Sequence variation in a nanobody designed against a bacterial exopolyphosphatase

The target is a bacterial exopolyphosphatase, represented by this sequence: MSEEKRRLVTRADFDGVVCGALFNELDMIGDIVFAEPSDMQQGRFPVSDKDISANLPYVEGIHLCFDHHISEMERVGEKDNLIIDANAPSATRVIYSHFGGKESFPITFNRRL

The starting nanobody, numbered sequentially rather than by an antibody scheme, is: QLQLVETGGGLVKPGGSLRLSCVVSGFTSYPLNDAWVRQAPGKELEWVSTIIERLGGTYYEDSVRGRFTISTDNAKNTLYLQMSSLKPEDTAVYYCARLLAPIFVIATWKNPWGQGTQVTVSS

Here is the predicted structure of the unmutated complex.
């Protein structure tokens, strides 16, 4: 069942840690780990349905993947668990909008994230 | 009003150590995540380290992992960065930040709420 909290896999940068803060606010994750895009794409970083990724290439078997680059949709096609908003300035903004904005985050990131 | 004051910078030789402090005042709720960032001359702000107390986790940018340690003393409302094995490429102004949603949205990374503390690593 989904009561077990997942691991966020993201880039080691500021957008990544803010993504972590958002998922932490939602109480959806129990850990944050960092990976390089190439390691995700080449299968060198193991993931499973216990993982959520942000701003990293989609990997088959992951629980959810959030990205703001249309090139990722072009690379892997449409997936039910791949959430892309090419108009978003960051992966943080994609997550914010996906989970209902101010209803889920009483304090909003609705500007320059 | 949230205020963050960074101290502890200085001039140090390569291989040396410094301990940075960030005293937080005016804050009354929800300190979920704290971070250190830095800006070298002519460069963009770079994330250095984050502590997320609810997860029991500390996180580091690759170039500082094993050399820097982030910690907090909640009784003193103080965030620390213990820096060791310092290198010339660590030269920068160091800033602390709280990763609260309203603070993050209001305070862009380009305009942190302090003057920062200068760390210079040079022979």
């Amino acid at each position: 069942m989904s009561e077990e909290k997942r691991r966020l896999v993201t880039r080691a940068d500021f957008d990544g840690v803010v993504c972590g803060a958002l998922f932490n606010e939602l109480d959806m994750i129990g850990d944050i780990v960092f990976a390089e895009p190439s390691d995700m794409q080449q299968g060198r970083f193991p993931v499973s349905d216990k993982d959520i990724s942000a701003n990293l290439p989609y990997v088959e078997g992951i629980h959810l993947c959030f990205d703001h680059h249309i090139s990722e949709m072009e690379r892997v096609g449409e997936k039910d668990n791949l959430i892309i908003d090419a108009n978003a300035p960051s992966a943080t903004r994609v997550i914010y909008s996906h989970f209902g904005g101010k209803e889920s985050f009483p304090i909003t990131f609705n500007r320059r994230l | 009003q949230l205020q963050l004051v960074e101290t502890g910078g200085g001039l140090v030789k390569p291989g040396g150590s410094l301990r940075l402090s960030c005293v937080v005042s005016g804050f009354t709720s929800y300190p979920l995540n704290d971070a250190w960032v830095r800006q070298a001359p002519g460069k963009e702000l770079e994330w250095v380290s984050t502590i997320i107390e609810r997860l029991g986790g500390t996180y580091y940018e690759d170039s500082v992992r094993g050399r820097f340690t982030i910690s907090t003393d909640n009784a003193k409302n103080t965030l620390y960065l213990q820096m060791s094995s310092l290198k010339p490429e660590d030269t920068a102004v160091y800033y602390c930040a709280r990763l609260l949603a309203p603070i993050f949205v209001i305070a862009t990374w380009k305009n942190p709420w302090g003057q920062g503390t200068q760390v210079t690593v040079s022979s």

Every structure and every outcome described here comes from computational prediction, and none has been measured.

The first step applies R54I/V105Y to the starting design, the initial incumbent. Binder R54, in CDR2, lies against target N24 and hydrogen-bonds to it, including to its backbone, while V105 in CDR3 has no consistent partner. The pair is predicted to weaken binding greatly. The variant cannot be placed reliably on the target, so neither mutation can be singled out.

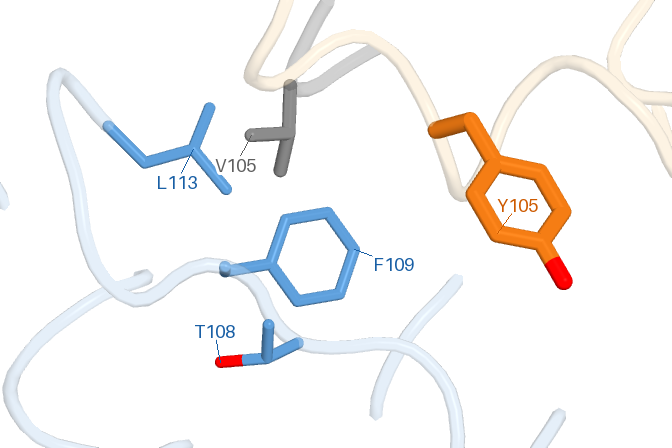
V105Y overlaid on the incumbent's pose near target T108, F109 and L113, with the old side chain gray, the new one orange and target residues blue. Only one of the repeated predictions is pictured each time, with dashes for its possible hydrogen bonds; the text counts only contacts that most of the models share.

R54L/L55F again replaces the arginine facing target N24, along with a CDR2 leucine that rests on target I29, G30 and I32. The modelled interaction gets much weaker, and no dependable complex emerges. One possibility is that a rigid phenyl ring fits poorly where leucine sits.

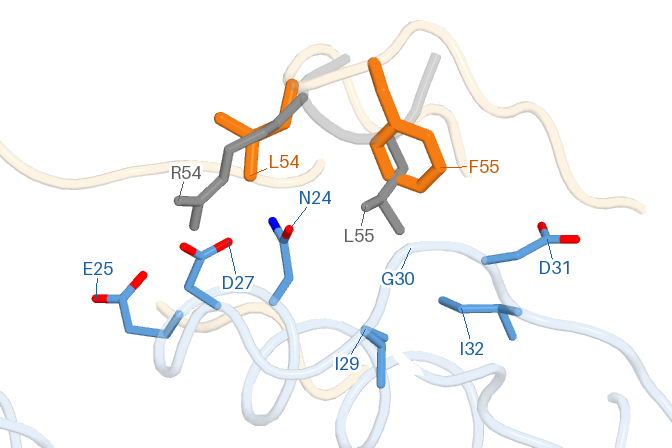
R54L/L55F overlaid on the incumbent's pose near target N24, I29, G30 and I32.

N33F/L55K changes the same leucine together with N33 in CDR1, which touches target A21. This is computed to be highly unfavorable, and the binding geometry is left uncertain. Lysine would bring a charge to a largely nonpolar patch, and phenylalanine may crowd the target helix at A21.

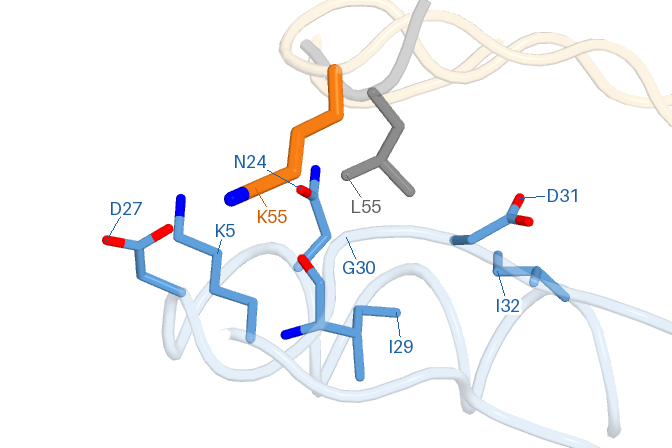
L55K superimposed on the incumbent's pose beside target I29, G30 and I32.

In T50W/L55N, the leucine is mutated alongside T50, a CDR2 residue in contact with target V17. Affinity is expected to fall sharply. No trustworthy contacts are available, but tryptophan may be too large for the space at V17, and asparagine offers less nonpolar surface than leucine.

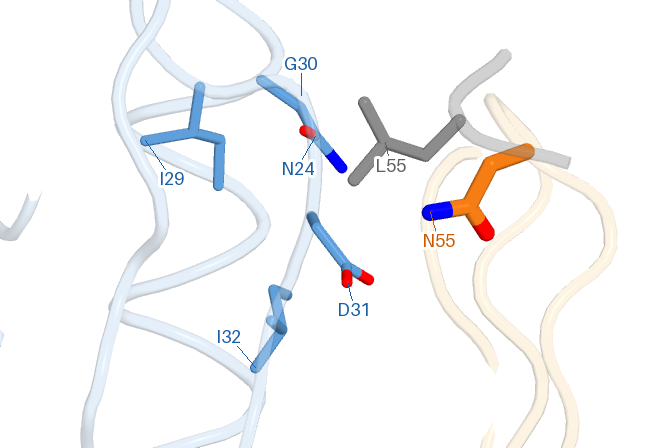
L55N with target N24, I29, G30 and I32.

R54H/Y59L/F104I alters the binder's contact with target N24, the CDR2 tyrosine lying on target I32 and F34, and the CDR3 phenylalanine meeting target F109. The combination is predicted to be strongly deleterious and yields no well-defined arrangement. Loss of broad aromatic surfaces is a plausible cause, though the mutations cannot be separated.

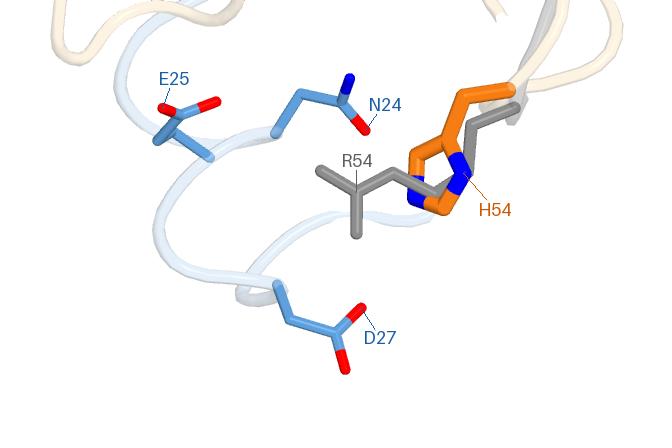
R54H overlaid on the incumbent's pose near target N24, E25 and D27.

L55Y/Y59Q replaces CDR2 side chains that together cover target I29, G30, I32 and F34. Binding is predicted to weaken severely, with no credible placement of the nanobody. Both replacements are more polar than the originals, which may suit this hydrophobic stretch poorly.

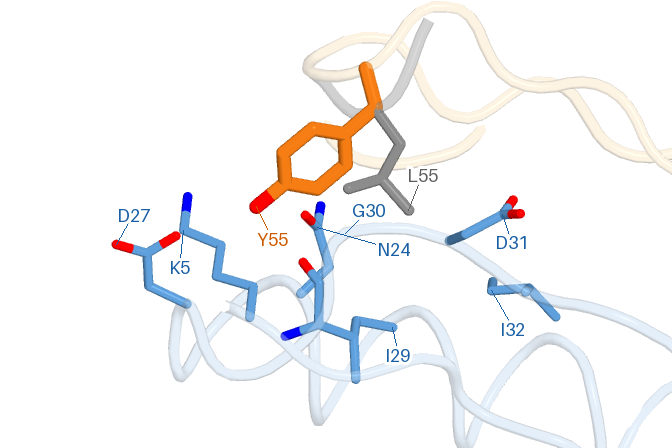
L55Y set onto the incumbent's pose beside target I29, G30 and I32.

The next step, L55I/L99F/F104S, changes the leucine beside target I29, G30 and I32, along with the CDR3 residues touching target F14 and F109, respectively. It is expected to reduce affinity, and the new contacts are unresolved. Positions 55 and 99 stay hydrophobic, so their shape may matter, although removing the ring at 104 could also be responsible.

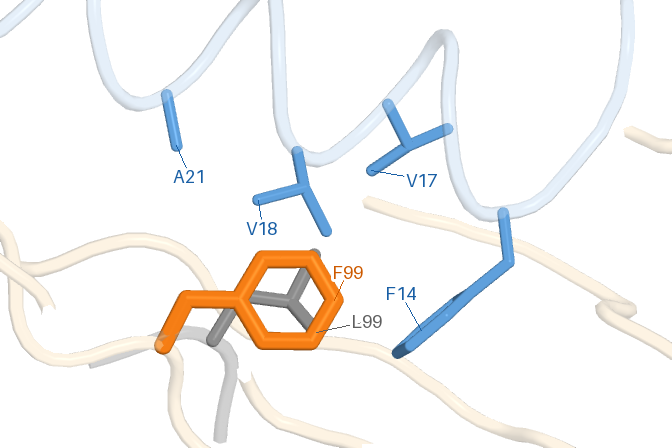
L99F among target F14, V17, V18 and A21.

I52N/L55T/V105D mutates binder I52, which leans on target N24, together with L55 and the noncontacting V105. The modelled interaction becomes far weaker and has no settled orientation. Making CDR2 more polar probably removes useful packing, while the aspartate's role is unknown.

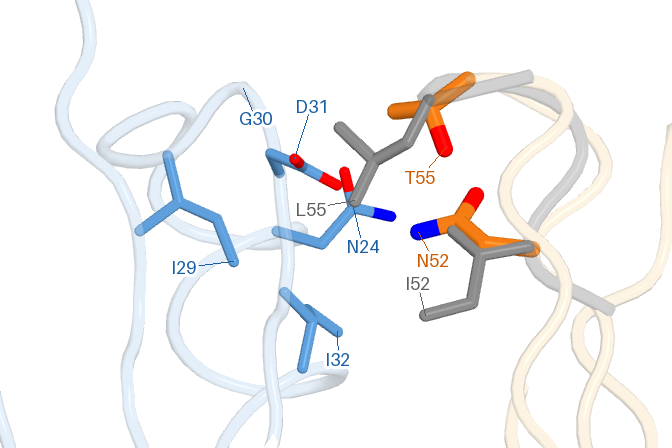
I52N/L55T overlaid on the incumbent's pose near target N24, I29 and I32.

L99S/V105K shortens the CDR3 side chain that meets target F14 and adds a positive charge at a position with no regular partner. The result is computed to be very unfavorable, so the starting design remains the incumbent. Without a reliable complex, one can only infer that serine is too small and polar to cover F14.

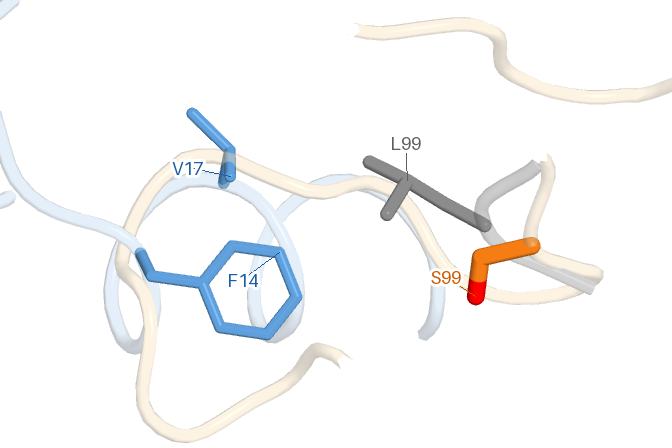
L99S superimposed on the incumbent's pose beside target F14 and V17.

R54G/P102I removes the side chain that hydrogen-bonds to target N24 and replaces a CDR3 proline that only grazes target I107. This step is predicted to strengthen binding greatly, and the variant becomes the incumbent. The nanobody repositions: its I102 and framework W113 now lie against target F14, its I103 reaches target L22, and G54 merely brushes N24. Better burial of the hydrophobic target helix is the likely gain, perhaps helped by a more flexible backbone, but neither mutation is tested alone. The arginine's hydrogen bonds appear dispensable in this setting.

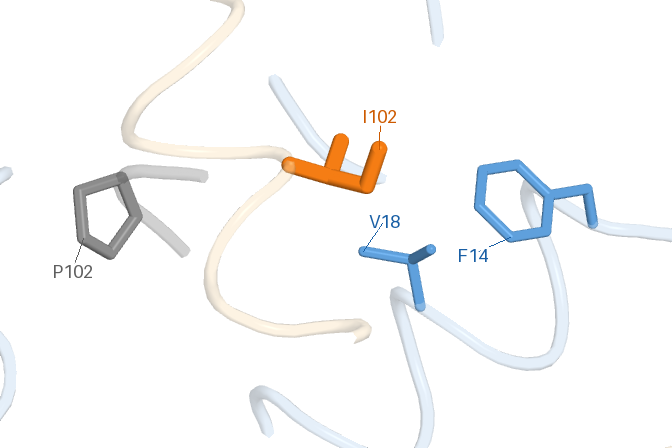
P102I near target F14 and V18, with the previous binder overlaid on the new pose.

On this background, G26R/Y30W/T50D changes a CDR1 glycine with no lasting contact, a CDR1 tyrosine now touching target R112, and the threonine on target V17. Affinity is expected to drop steeply, and no reliable geometry is obtained. Burying aspartate against valine would be costly, though the larger CDR1 residues may also interfere.

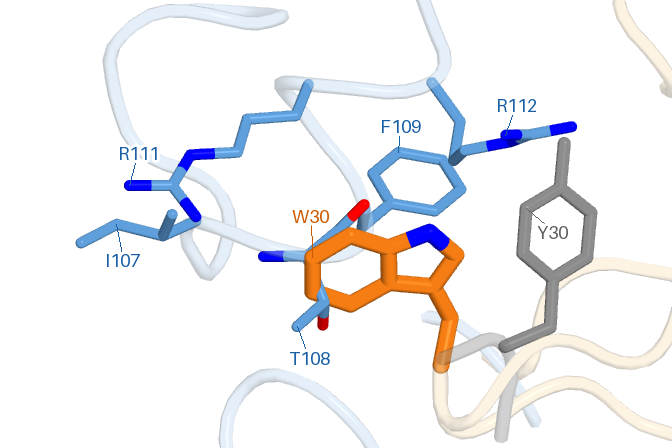
Y30W overlaid on the incumbent's pose near target F109, R111 and R112.

A97S/L99I acts on CDR3, where A97 touches target F14 and L99 spans target F14, V17 and A21. The pair is predicted to be strongly deleterious. S97 makes no stable contact, I99 meets target V18 and A21 but leaves F14 and V17, and binder Y59 loses a hydrogen bond to target D31. Isoleucine branches closer to the backbone than leucine, and this, with serine's added polarity, may disturb a close fit.

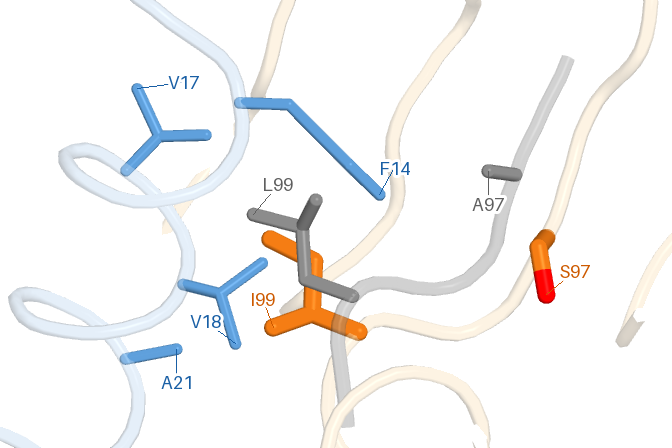
A97S/L99I with target F14, V17, V18 and A21.

In P31Y/I102T/F104M, the binder's proline skims target E25, its isoleucine rests on target F14, and its phenylalanine has no persistent partner in this incumbent. The modelled interaction weakens dramatically, leaving the contacts undefined. Threonine at 102 plausibly gives up hydrophobic cover of F14, although the other mutations may contribute.

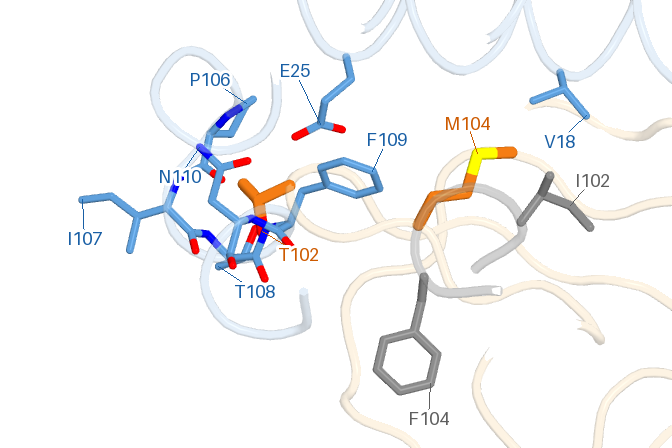
I102T/F104M set onto the incumbent's pose near target V18, I107 and F109.

E53N/L99S changes a CDR2 residue whose backbone hydrogen-bonds to target N24, and the leucine over target F14, V17 and A21. It is computed to be highly unfavorable and gives no convincing complex. Both variants carrying L99S fare badly, which suggests a need for nonpolar bulk there.

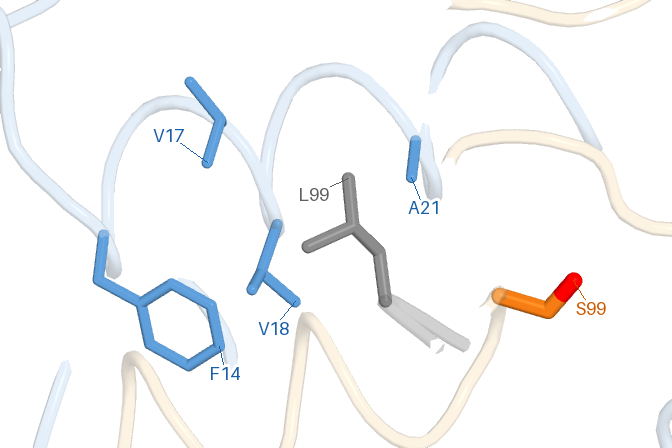
L99S overlaid on the incumbent's pose among target F14, V17, V18 and A21.

T28G/E53A trims a CDR1 threonine with no regular contact and the same glutamate beside target N24. The change is predicted to be roughly neutral, and the incumbent is retained. Neither new residue contacts the target consistently, so these side chains, and the backbone hydrogen bond from position 53, seem to contribute little.

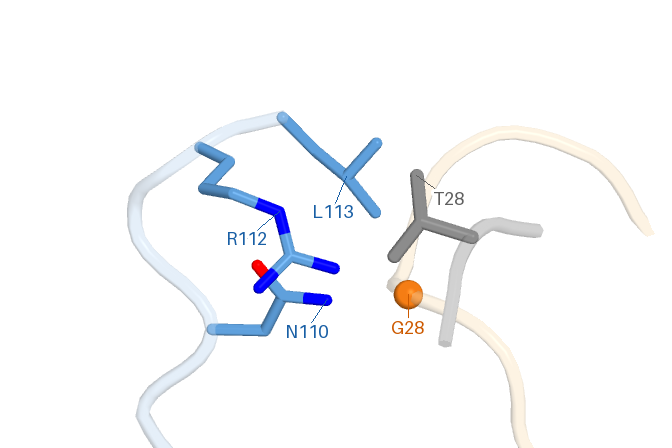
T28G with target N110, R112 and L113.

Y30K/P31I/G56S replaces the tyrosine on target R112, the proline at the fringe of target E25, and a CDR2 glycine without a steady partner. It is expected to enhance affinity, and all three mutations are carried forward. K30 and I31 make no stable contacts, whereas S56 forms a backbone-to-backbone hydrogen bond with target G30 and also bonds to target D31. As the nanobody shifts, its Y59 gains a hydrogen bond to the backbone of target I32, its L99 reaches target V18 and its F104 meets target R93, while its L99 and W113 leave target F14. Closer pairing with the target strand may explain the gain, but S56 cannot be credited alone.

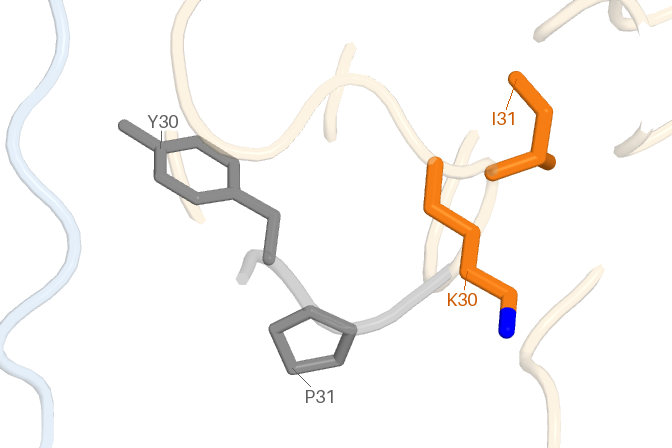
Y30K/P31I with the previous binder overlaid on the new pose and no target residue near enough to draw.

L55T/L99I/A101G alters the leucine on target N24, I29, G30 and I32, the leucine on target V17, V18 and A21, and a CDR3 alanine touching target F109. Binding is predicted to weaken greatly, and the incumbent stands. T55 keeps only target N24 and G30, I99 keeps only target V18, and G101 loses contact. In the altered pose, binder I102 leaves target V18, binder I103 leaves target L22 and Y96, and framework D62 approaches the like-charged target E36. Smaller or differently branched side chains apparently loosen packing across both loops.

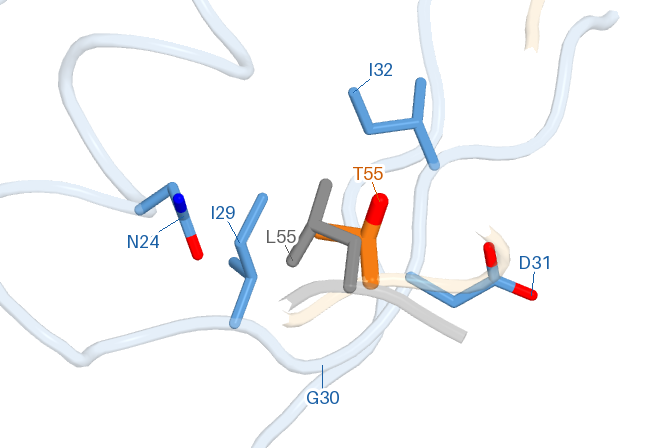
L55T with target N24, I29, G30 and I32.

The best design overall carries Y30K/P31I/R54G/G56S/P102I and is predicted to bind far more strongly than the start, although its interface is modelled with only moderate confidence. Its sequence is: QLQLVETGGGLVKPGGSLRLSCVVSGFTSKILNDAWVRQAPGKELEWVSTIIEGLSGTYYEDSVRGRFTISTDNAKNTLYLQMSSLKPEDTAVYYCARLLAIIFVIATWKNPWGQGTQVTVSS

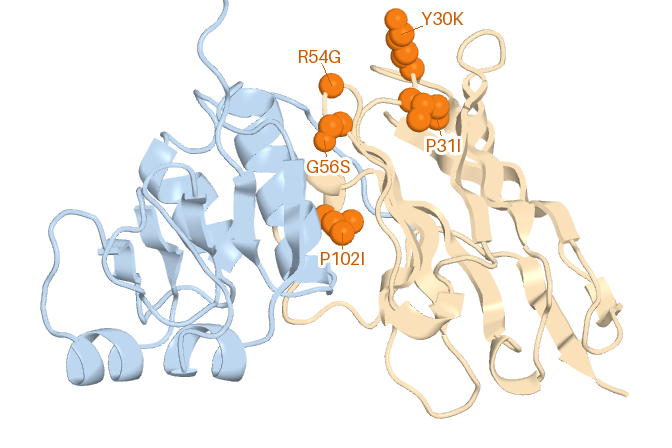
The final complex, with the target pale blue, the binder pale orange and side chains that differ from the start as orange spheres.

Taken together, the predictions favor hydrophobic cover of the target helix bearing F14, V17, V18, A21 and L22. On the binder this comes chiefly from framework W47, a compact T50, and CDR3 residues L99, L100, I102, I103 and I106, with F104 extending the interface to target R93 and Y96. Along target I29 to F34, they favor leucine at binder position 55, tyrosine at 59 and a small hydrogen-bonding residue such as serine at 56. Glycine serves at 54 alongside I102, while the side chains at 28 and 53 appear to matter little.

The predictions disfavor polar or charged replacements at binder positions 55, 99 and 102, bulk or charge at 50, and loss of the ring at 59. Even hydrophobic substitutes for L55 and L99 appear only in variants with weaker predicted binding, so leucine's shape seems worth preserving. Because every step combines mutations, each of these preferences remains an inference.